# Mutating an antibody Fv against a SocA-like antitoxin domain

The target was a Panacea domain-containing protein from Lactobacillaceae, annotated as antitoxin SocA-like. Its site combined an aromatic patch (Trp56, Tyr58, Tyr66 and Tyr67) with a polar, charged loop running from Asn122 to Glu127.

Target sequence: MSMMELSKHVLNVGRNCGVTNLQLQKVMYFTLKDYLKDEGESEFIEKLYDKPFETWQYGPVVPDLYYRYSGNGSMTINDEGKYNNKYSIFDKAIKKYLSEDVFELVERSHQEKFWKEHQGENQERDEYTLDDIIGE

Starting Fv: VH: EVKLVESGGGLVQPGGSLSLSCAASGFDFDDYTMTWVRQPPGKALEWLALINTEFLGSTTEYSASVKGRFTISRDNSQSILYLQMNALRAEDSATYYCTRMYFPLLTSFYWGQGTTLTVSS VL: DIQMTQSPASLSVSVGETVTITCRATKNIRGYLAWYQQKQGRSPQLLVYAASRLADGVPSRFSGSGSGTQFSLRINSLQSEDFGNYYCQHDRSLPFTFGGGTKLEIK

Here is the predicted structure of the unmutated complex.
């Protein structure tokens, strides 16, 4: 289980939509946030969250995933991903967030306390814990 | 092809003012955070300022060395980045580069050729 | 502010040799480091971003490594066109300071 495997799962669920790198990051973030708010921290999620989101300027991003999908100057990812049945519990949330405007998702993440507190005037990039994703 | 062309450098007396411009082409200028970086003759590079996209509120940030004296701005309709420089000092003598960050990374992937400012009494 | 210290300040080496340039940060910058090359009379060009990722069109003889406070740029099998100055820069937090540079001279 890994954030990389989940990213491939999201790309497969959205394979007919033209998923951008920024969109992938936001869909993963809000999908995990929904799960955490409904189900709480579980052994499943703790093992899945092997690479944290960080407070980037355009909202939460997993850096290694961003760099992996940052191809030839296009934000659109040319990768169909790989569906994995262990992540099917996320499909409803993934489809929901794939249908939303990515910049509205960015703005939503900007309203979260953790993101605001970790932007400051210096634009620092700090790691989210699972508790930070849940928020208040 | 991404292209950045600085202009407006020259010779200025201490205390004077000068405006630099950077003409951008080959990309959607509005979508990118832009920066100014300078290099005094024979010295290291110095980051000066950035201006964010309209989505990020068109916010600006400055190094301490120029804050209050320099103003970064952009004209998205013409794809031009500006640096207004006031209260110039001898230590402001440098080649000035305009750079484009790779959205949403904070690394300067593209640099212009530079324009040179000399402040001399 | 985070300060970047480069070493050595200059190197004199022969074509074909392997070179390592180092950069130290005064604070943990994780992997938020870039390397630039500046040839005499030209503008800087990006070589490496995110500590270890090569920019498009950069020859594979260049590699970046490190995390935290210690970083290296390695040039294998040095070519005559590699002569010039090399700068690191962090983008961990504002201001995005540069190292003092390393001048690479061909023997």
């Amino acid at each position: 289980m890994s954030m990389m495997e989940l990213s491939k799962h999201v790309l497969n669920v959205g394979r007919n939509c033209g998923v951008t790198n920024l969109q992938l990051q936001k869909v993963m973030y809000f999908t995990l946030k929904d799960y955490l708010k409904d189900e709480g921290e579980s052994e499943f999620i703790e093992k899945l969250y092997d690479k944290p989101f960080e407070t980037w300027q355009y909202g939460p991003v997993v850096p290694d995933l961003y760099y992996r999908y940052s191809g030839n100057g296009s934000m659109t990812i040319n990768d169909e991903g790989k569906y994995n049945n262990k992540y099917s519990i996320f499909d409803k949330a993934i489809k929901k967030y794939l249908s939303e405007d990515v910049f509205e998702l960015v703005e939503r993440s900007h309203q979260e306390k953790f993101w605001k507190e970790h932007q400051g005037e210096n634009q620092e990039r700090d790691e989210y814990t699972l508790d930070d994703i849940i928020g208040e | 092809e991404v292209k950045l062309v600085e202009s407006g450098g020259g010779l200025v007396q201490p205390g004077g003012s000068l405006s630099l411009s950077c003409a951008a082409s080959g990309f959607d200028f509005d979508d990118y955070t832009m920066t100014w970086v300078r290099q005094p003759p024979g010295k290291a590079l110095e980051w000066l300022a950035l201006i964010n996209t309209e989505f990020l509120g068109s916010t600006t940030e400055y190094s301490a060395s120029v804050k209050g004296r320099f103003t970064i701005s952009r004209d998205n309709s013409q794809s031009i980045l500006y640096l207004q420089m006031n209260a110039l000092r001898a230590e402001d003598s440098a080649t000035y580069y305009c750079t484009r960050m790779y959205f949403p990374l904070l690394t300067s992937f593209y640099w212009g050729q530079g324009t040179t400012l000399t402040v001399s009494s | 502010d985070i300060q970047m210290t480069q070493s050595p300040a200059s190197l004199s080496v022969s074509v074909g040799e392997t070179v390592t340039i180092t950069c130290r940060a005064t604070k943990n910058i994780r992997g938020y480091l870039a390397w630039y090359q500046q040839k005499q009379g030209r503008s800087p060009q990006l070589l490496v971003y995110a500590a270890s990722r090569l920019a498009d069109g950069v020859p594979s003889r260049f590699s970046g490594s490190g995390s935290g406070t210690q970083f290296s740029l390695r040039i294998n099998s040095l070519q005559s066109e590699d002569f010039g100055n090399y700068y690191c820069q962090h983008d961990r937090s504002l201001p995005f300071t540069f190292g003092g540079g390393t001048k690479l001279e061909i023997k």

Binder residues carry H: or L: for the heavy or light chain, and target residues have no prefix. Numbering is sequential along each chain rather than following an antibody scheme. Each variant was made from, and compared with, the best design so far, called the template. All structures and binding changes came from prediction, not from the bench.

## L:leucine 94 to phenylalanine

Mutating L:leucine 94 to phenylalanine in CDR-L3 left predicted binding essentially unchanged. Both side chains lay against Asn122 and Gln123, and both residues made a main-chain hydrogen bond with Asn122. The ring found no new partner, and the starting design remained the template.

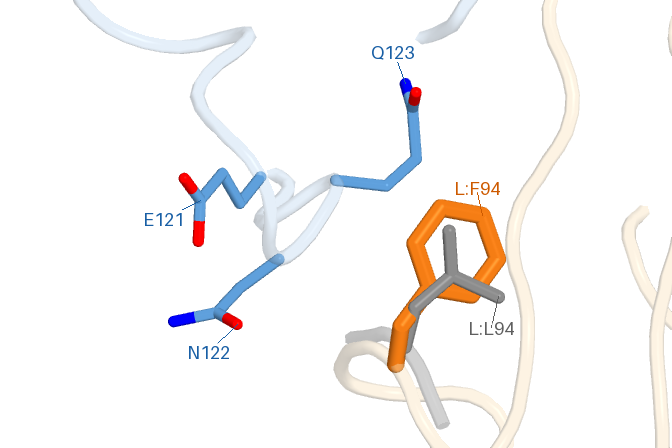
L:leucine 94 to phenylalanine beside Glu121, Asn122 and Gln123, with the old side chain gray, the new one orange and target residues blue. The close-ups each come from a single predicted structure, whose polar contacts are dashed; the text counts only contacts that most of the models share.

## H:leucine 56 to isoleucine and H:leucine 106 to arginine

Together, H:leucine 56 to isoleucine and H:leucine 106 to arginine performed on a par with the template in silico. In CDR-H2, isoleucine preserved the contacts with Gln57 and Tyr58. In CDR-H3, arginine still rested against Arg125 and added a hydrogen bond to the Gln123 backbone, but it brought like charges together, perhaps offsetting that gain. Neither mutation was kept.

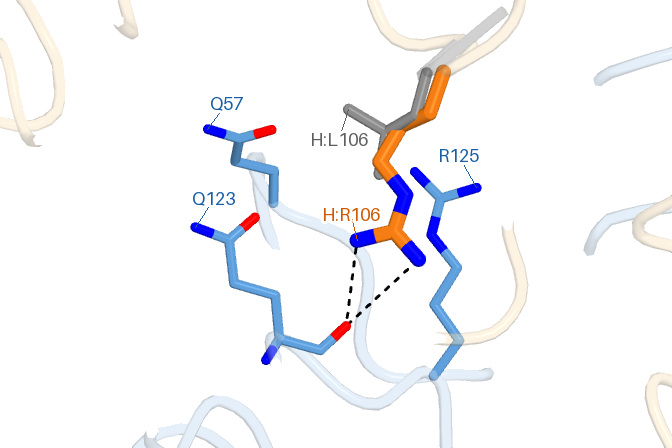
H:leucine 106 to arginine near Gln57, Gln123 and Arg125.

## L:phenylalanine 96 to lysine

Changing L:phenylalanine 96 to lysine was predicted to boost binding. This CDR-L3 phenylalanine had no consistent target contact, and lysine only grazed Gln123. Nearby, however, L:Asp91 and L:Leu94 gained backbone hydrogen bonds with Arg125 and Asn122, respectively. The benefit may therefore have been indirect, through the seating of the loop. This variant became the template.

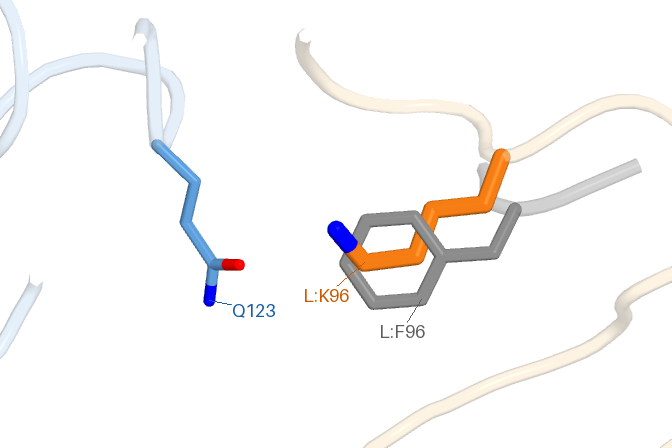
L:phenylalanine 96 to lysine near Gln123.

## H:leucine 106 to arginine

On the new template, H:leucine 106 to arginine alone underperformed in silico. Leucine had nestled against Gln57 and Arg125. Arginine gave up that packing for a hydrogen bond to the Gln123 backbone, and the newly gained CDR-L3 bonds disappeared. Repulsion from Arg125 plausibly contributed, although the earlier paired variant had tolerated it in a different background. Leucine stayed.

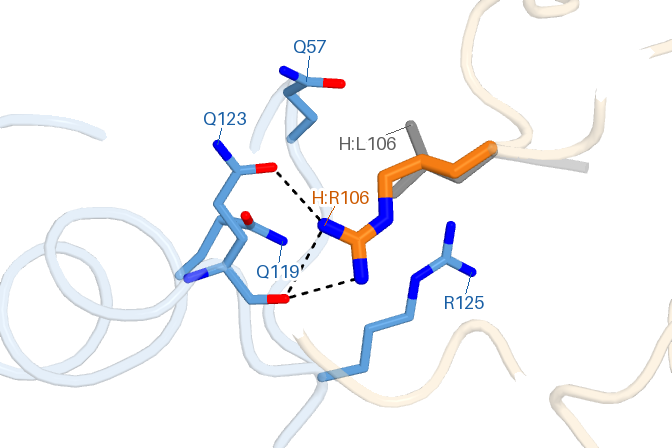
H:leucine 106 to arginine among Gln57, Gln119, Gln123 and Arg125.

## L:aspartate 91 to tyrosine

Replacing L:aspartate 91 with tyrosine was predicted to destabilize the complex severely. The aspartate had held Arg125 through a salt bridge and a backbone hydrogen bond. With tyrosine, the Fv could not be placed reliably, so no new contacts could be read. Lost charge pairing and added bulk were both possible causes, and the mutation was dropped.

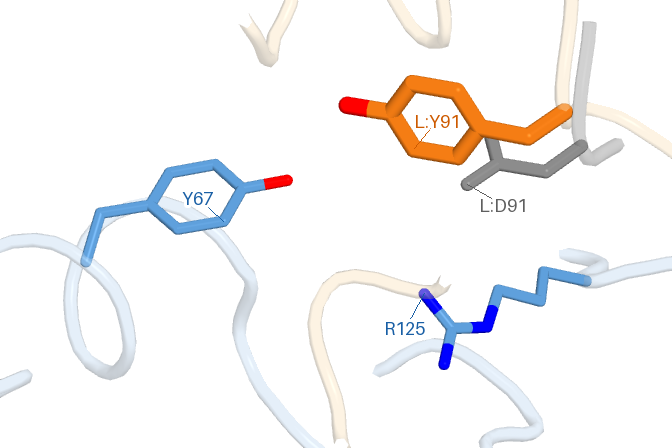
L:aspartate 91 to tyrosine with Tyr67 and Arg125.

## L:leucine 94 to phenylalanine, with L:Lys96 present

In this background, L:leucine 94 to phenylalanine was predicted to diminish binding. The main-chain bond with Asn122 survived, but leucine's packing against Asn122 and Gln123 did not, and L:Arg92 lost its main-chain bond with Arg125. The previously neutral ring apparently fitted less well once L:Lys96 was in the loop. Leucine was retained.

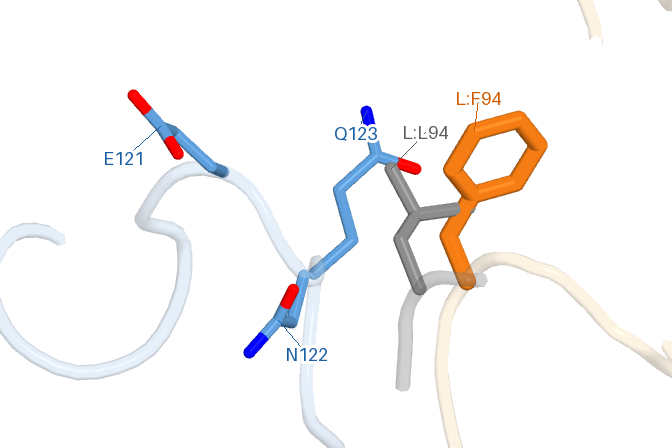
L:leucine 94 to phenylalanine alongside Glu121, Asn122 and Gln123.

## H:leucine 50 to proline

The variant carrying H:leucine 50 to proline underperformed in silico. Leucine, at the start of CDR-H2, had only brushed Gln123. Proline made no lasting contact, and L:Leu94 lost a hydrogen bond to Asn122. Because proline restricts the backbone and lacks an amide hydrogen, it may have disturbed the support for the binding loops. It was discarded.

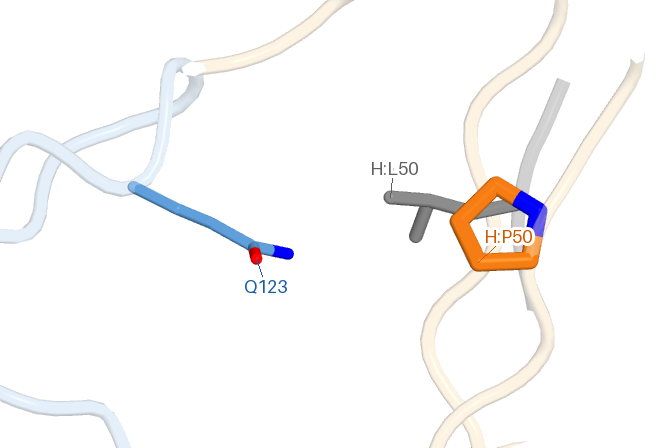
H:leucine 50 to proline near Gln123.

## H:proline 104 to leucine

Mutating H:proline 104 to leucine in CDR-H3 made little difference to predicted binding. Proline had touched Trp56 and Tyr66, whereas leucine kept Tyr66 and reached Leu22 and Tyr58 but left Trp56. L:Asp91 also lost its salt bridge and backbone bond with Arg125. Gains and losses seemed to cancel, and the template stood.

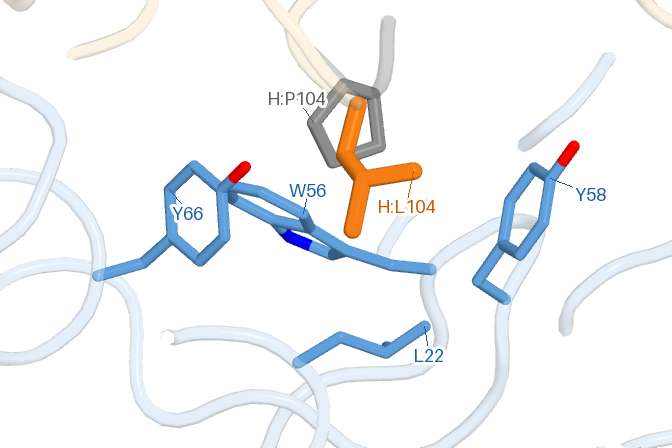
H:proline 104 to leucine among Leu22, Trp56, Tyr58 and Tyr66.

## H:phenylalanine 55 to tyrosine and H:leucine 106 to tryptophan

Combining H:phenylalanine 55 to tyrosine with H:leucine 106 to tryptophan was predicted to diminish binding sharply. In CDR-H2, tyrosine stayed against the target's Tyr58, Phe103 and Val106 but lost Glu107. Tryptophan added a hydrogen bond to Gln57 and contact with Gln123, yet L:Asp91 lost its hold on Arg125 and L:Leu94 lost a bond to Asn122. The indole may have crowded this loop, though the mutations were not tested separately. Both were dropped.

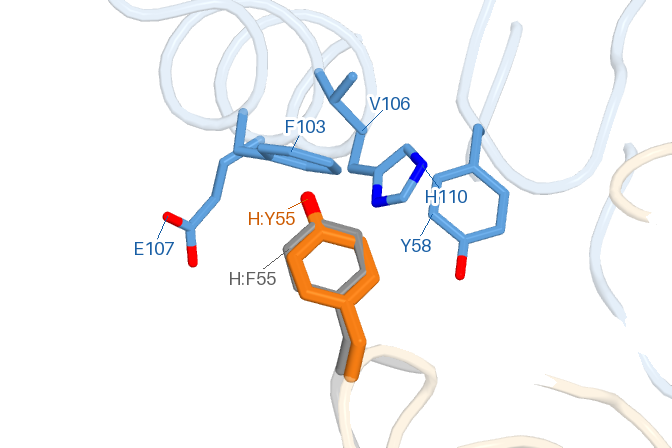
H:phenylalanine 55 to tyrosine beside the target's Tyr58, Phe103, Val106, Glu107 and His110.

## H:proline 104 to methionine

Exchanging H:proline 104 for methionine was predicted to stabilize the complex. Like leucine, methionine reached Leu22 and Tyr58 while keeping Tyr66, but it also held on to Trp56. Its flexible, unbranched side chain probably fitted this hydrophobic pocket better. The neighboring H:Phe103 shifted from Tyr58 to Leu22 and Ser74 and gained a backbone hydrogen bond with Tyr66. Despite losing the L:Asp91 salt bridge and a bond to Asn122, this variant became the template.

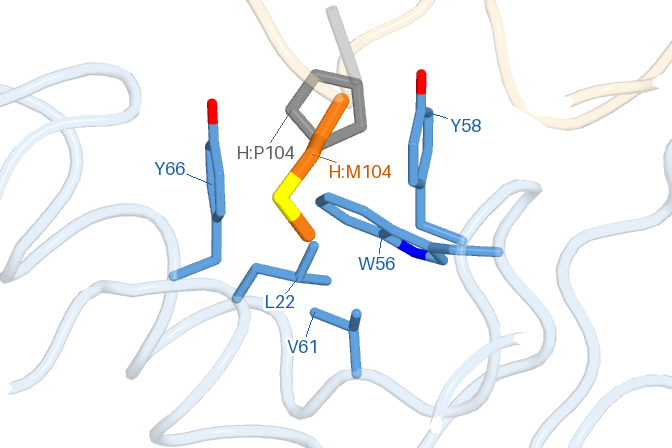
H:proline 104 to methionine among Leu22, Trp56, Tyr58, Val61 and Tyr66.

## L:arginine 30 to phenylalanine

With L:arginine 30 mutated to phenylalanine, the design underperformed badly in silico. This CDR-L1 arginine had formed salt bridges with Glu54 and Glu127 and a hydrogen bond to the Arg125 backbone. Phenylalanine replaced none of these, and L:Arg92 lost bonds with Glu124 and Arg125. This acidic edge appeared to need a positive partner, so arginine stayed.

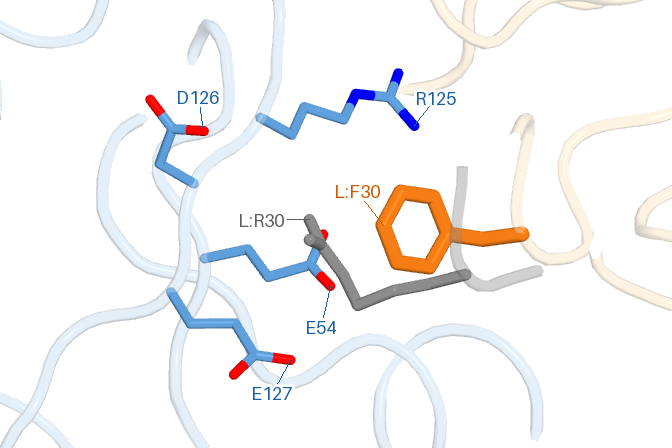
L:arginine 30 to phenylalanine near Glu54, Arg125, Asp126 and Glu127.

## H:phenylalanine 55 to asparagine and H:serine 108 to alanine

Paired, H:phenylalanine 55 to asparagine and H:serine 108 to alanine outperformed the template in silico. Asparagine touched only the target's Phe103, giving up Tyr58, Val106 and Glu107. Position 108, in CDR-H3, made no regular contact before or after. Elsewhere, H:Phe103 gained Tyr58 and Gly73 and the framework residue H:Glu61 met Gln123, while L:Leu94 let go of Asn122. The Fv may have settled differently, but neither mutation could be credited alone. Both were carried forward.

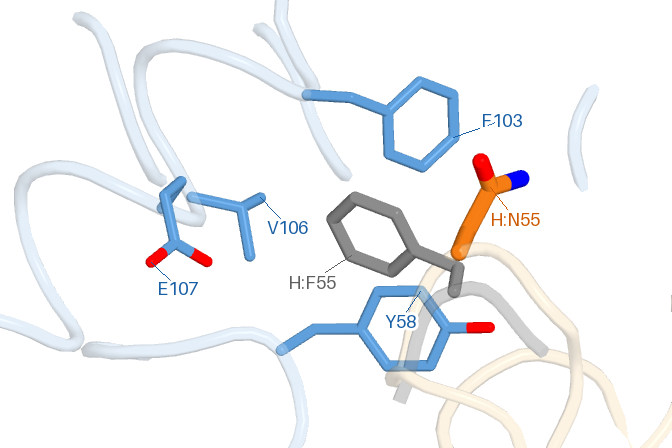
H:phenylalanine 55 to asparagine beside the target's Tyr58, Phe103, Val106 and Glu107.

## H:leucine 56 to tyrosine

Substituting tyrosine for H:leucine 56 was predicted to diminish binding. Tyrosine kept the contacts with Gln57 and Tyr58 and even reached His110, so the contacts did not explain the decline. The template kept leucine.

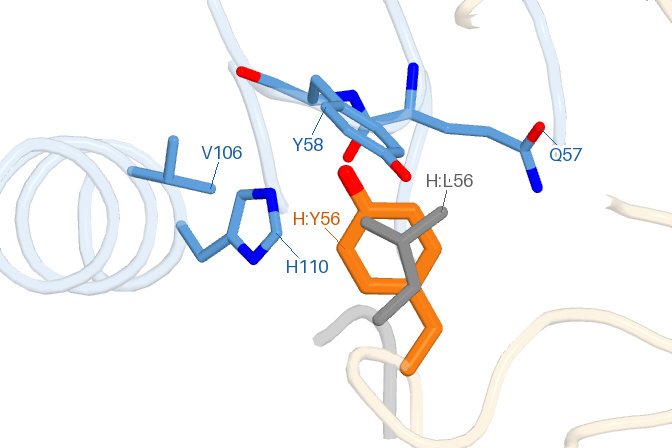
H:leucine 56 to tyrosine near Gln57, Tyr58, Val106 and His110.

## L:tyrosine 32 to glutamate

Changing L:tyrosine 32 to glutamate in CDR-L1 was predicted to destabilize the complex. Tyrosine had hydrogen-bonded to Glu54 and Trp56 and lain against both, as well as Arg125. Glutamate formed a salt bridge with Arg125 but put negative charge beside Glu54. H:Met104 also lost Trp56, and L:Arg92 lost bonds with Arg125 and Asp126. The new ion pair apparently could not replace the phenol, and the mutation was rejected.

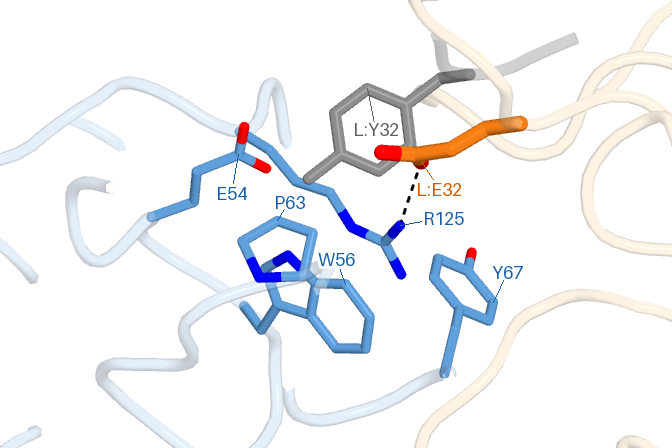
L:tyrosine 32 to glutamate among Glu54, Trp56, Pro63, Tyr67 and Arg125.

## H:leucine 105 to arginine and L:tyrosine 32 to aspartate

The combination of H:leucine 105 to arginine and L:tyrosine 32 to aspartate underperformed by a wide margin in silico. In CDR-H3, arginine kept leucine's contacts with Trp56, Tyr66 and Tyr67 and hydrogen-bonded to Tyr67, but sat close to the like-charged Arg125. Aspartate paired with Arg125 while abandoning Glu54 and Trp56, much as glutamate had. H:Tyr102 also lost Ser70 and Gly73. Either mutation could have contributed, and neither was kept.

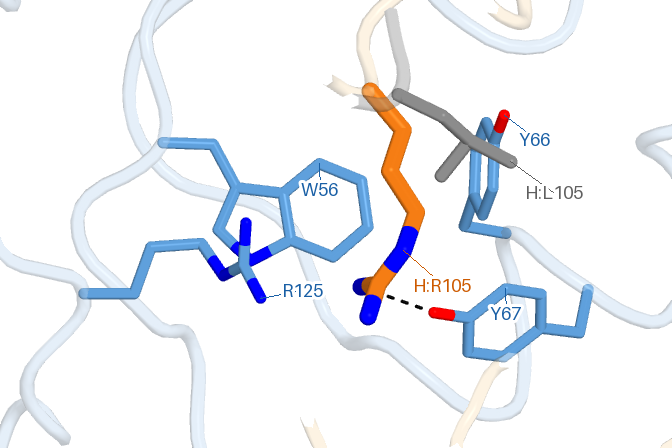
H:leucine 105 to arginine among Trp56, Tyr66, Tyr67 and Arg125.

## The resulting design

The best design carried L:phenylalanine 96 to lysine, H:proline 104 to methionine, H:phenylalanine 55 to asparagine and H:serine 108 to alanine. It far outperformed the starting Fv in silico, with a confidently predicted interface in which the L:Asp91 salt bridge was again present.

Final Fv: VH: EVKLVESGGGLVQPGGSLSLSCAASGFDFDDYTMTWVRQPPGKALEWLALINTENLGSTTEYSASVKGRFTISRDNSQSILYLQMNALRAEDSATYYCTRMYFMLLTAFYWGQGTTLTVSS VL: DIQMTQSPASLSVSVGETVTITCRATKNIRGYLAWYQQKQGRSPQLLVYAASRLADGVPSRFSGSGSGTQFSLRINSLQSEDFGNYYCQHDRSLPKTFGGGTKLEIK

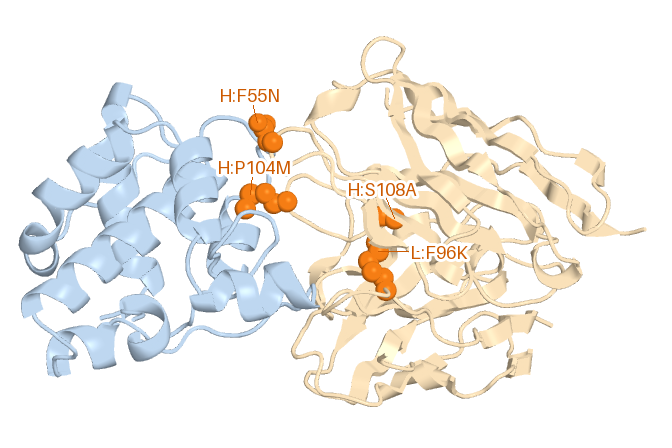
The whole final complex, with the target pale blue, the binder pale orange and the side chains that differ from the start as orange spheres.

## What this target wants from a binder

On the aromatic patch, the predictions favored a hydrophobic CDR-H3: H:Phe103, H:Leu105 and especially a flexible methionine at H:104, spanning Leu22, Trp56, Tyr58 and Tyr66. Leucine was the preferred choice at H:56 and H:106, both beside Gln57.

Around the charged loop, they favored L:Arg30 facing Glu54 and Glu127, L:Asp91 beside Arg125, and the L:Tyr32 phenol bonding to Glu54 and Trp56. L:Arg92 paired with Asp126, though it was never varied. Lysine at L:96 was favored despite little direct contact, as were H:Asn55 and H:Ala108, but only as a tested pair.

The predictions argued against acids at L:32, proline at H:50, and aromatic replacements at L:30, L:91, H:56 and, once L:Lys96 was present, L:94. No variant that put arginine or tryptophan into CDR-H3 near Arg125 came out ahead. Extra contacts alone did not ensure better predicted binding, particularly when they came at the expense of the light chain's polar network.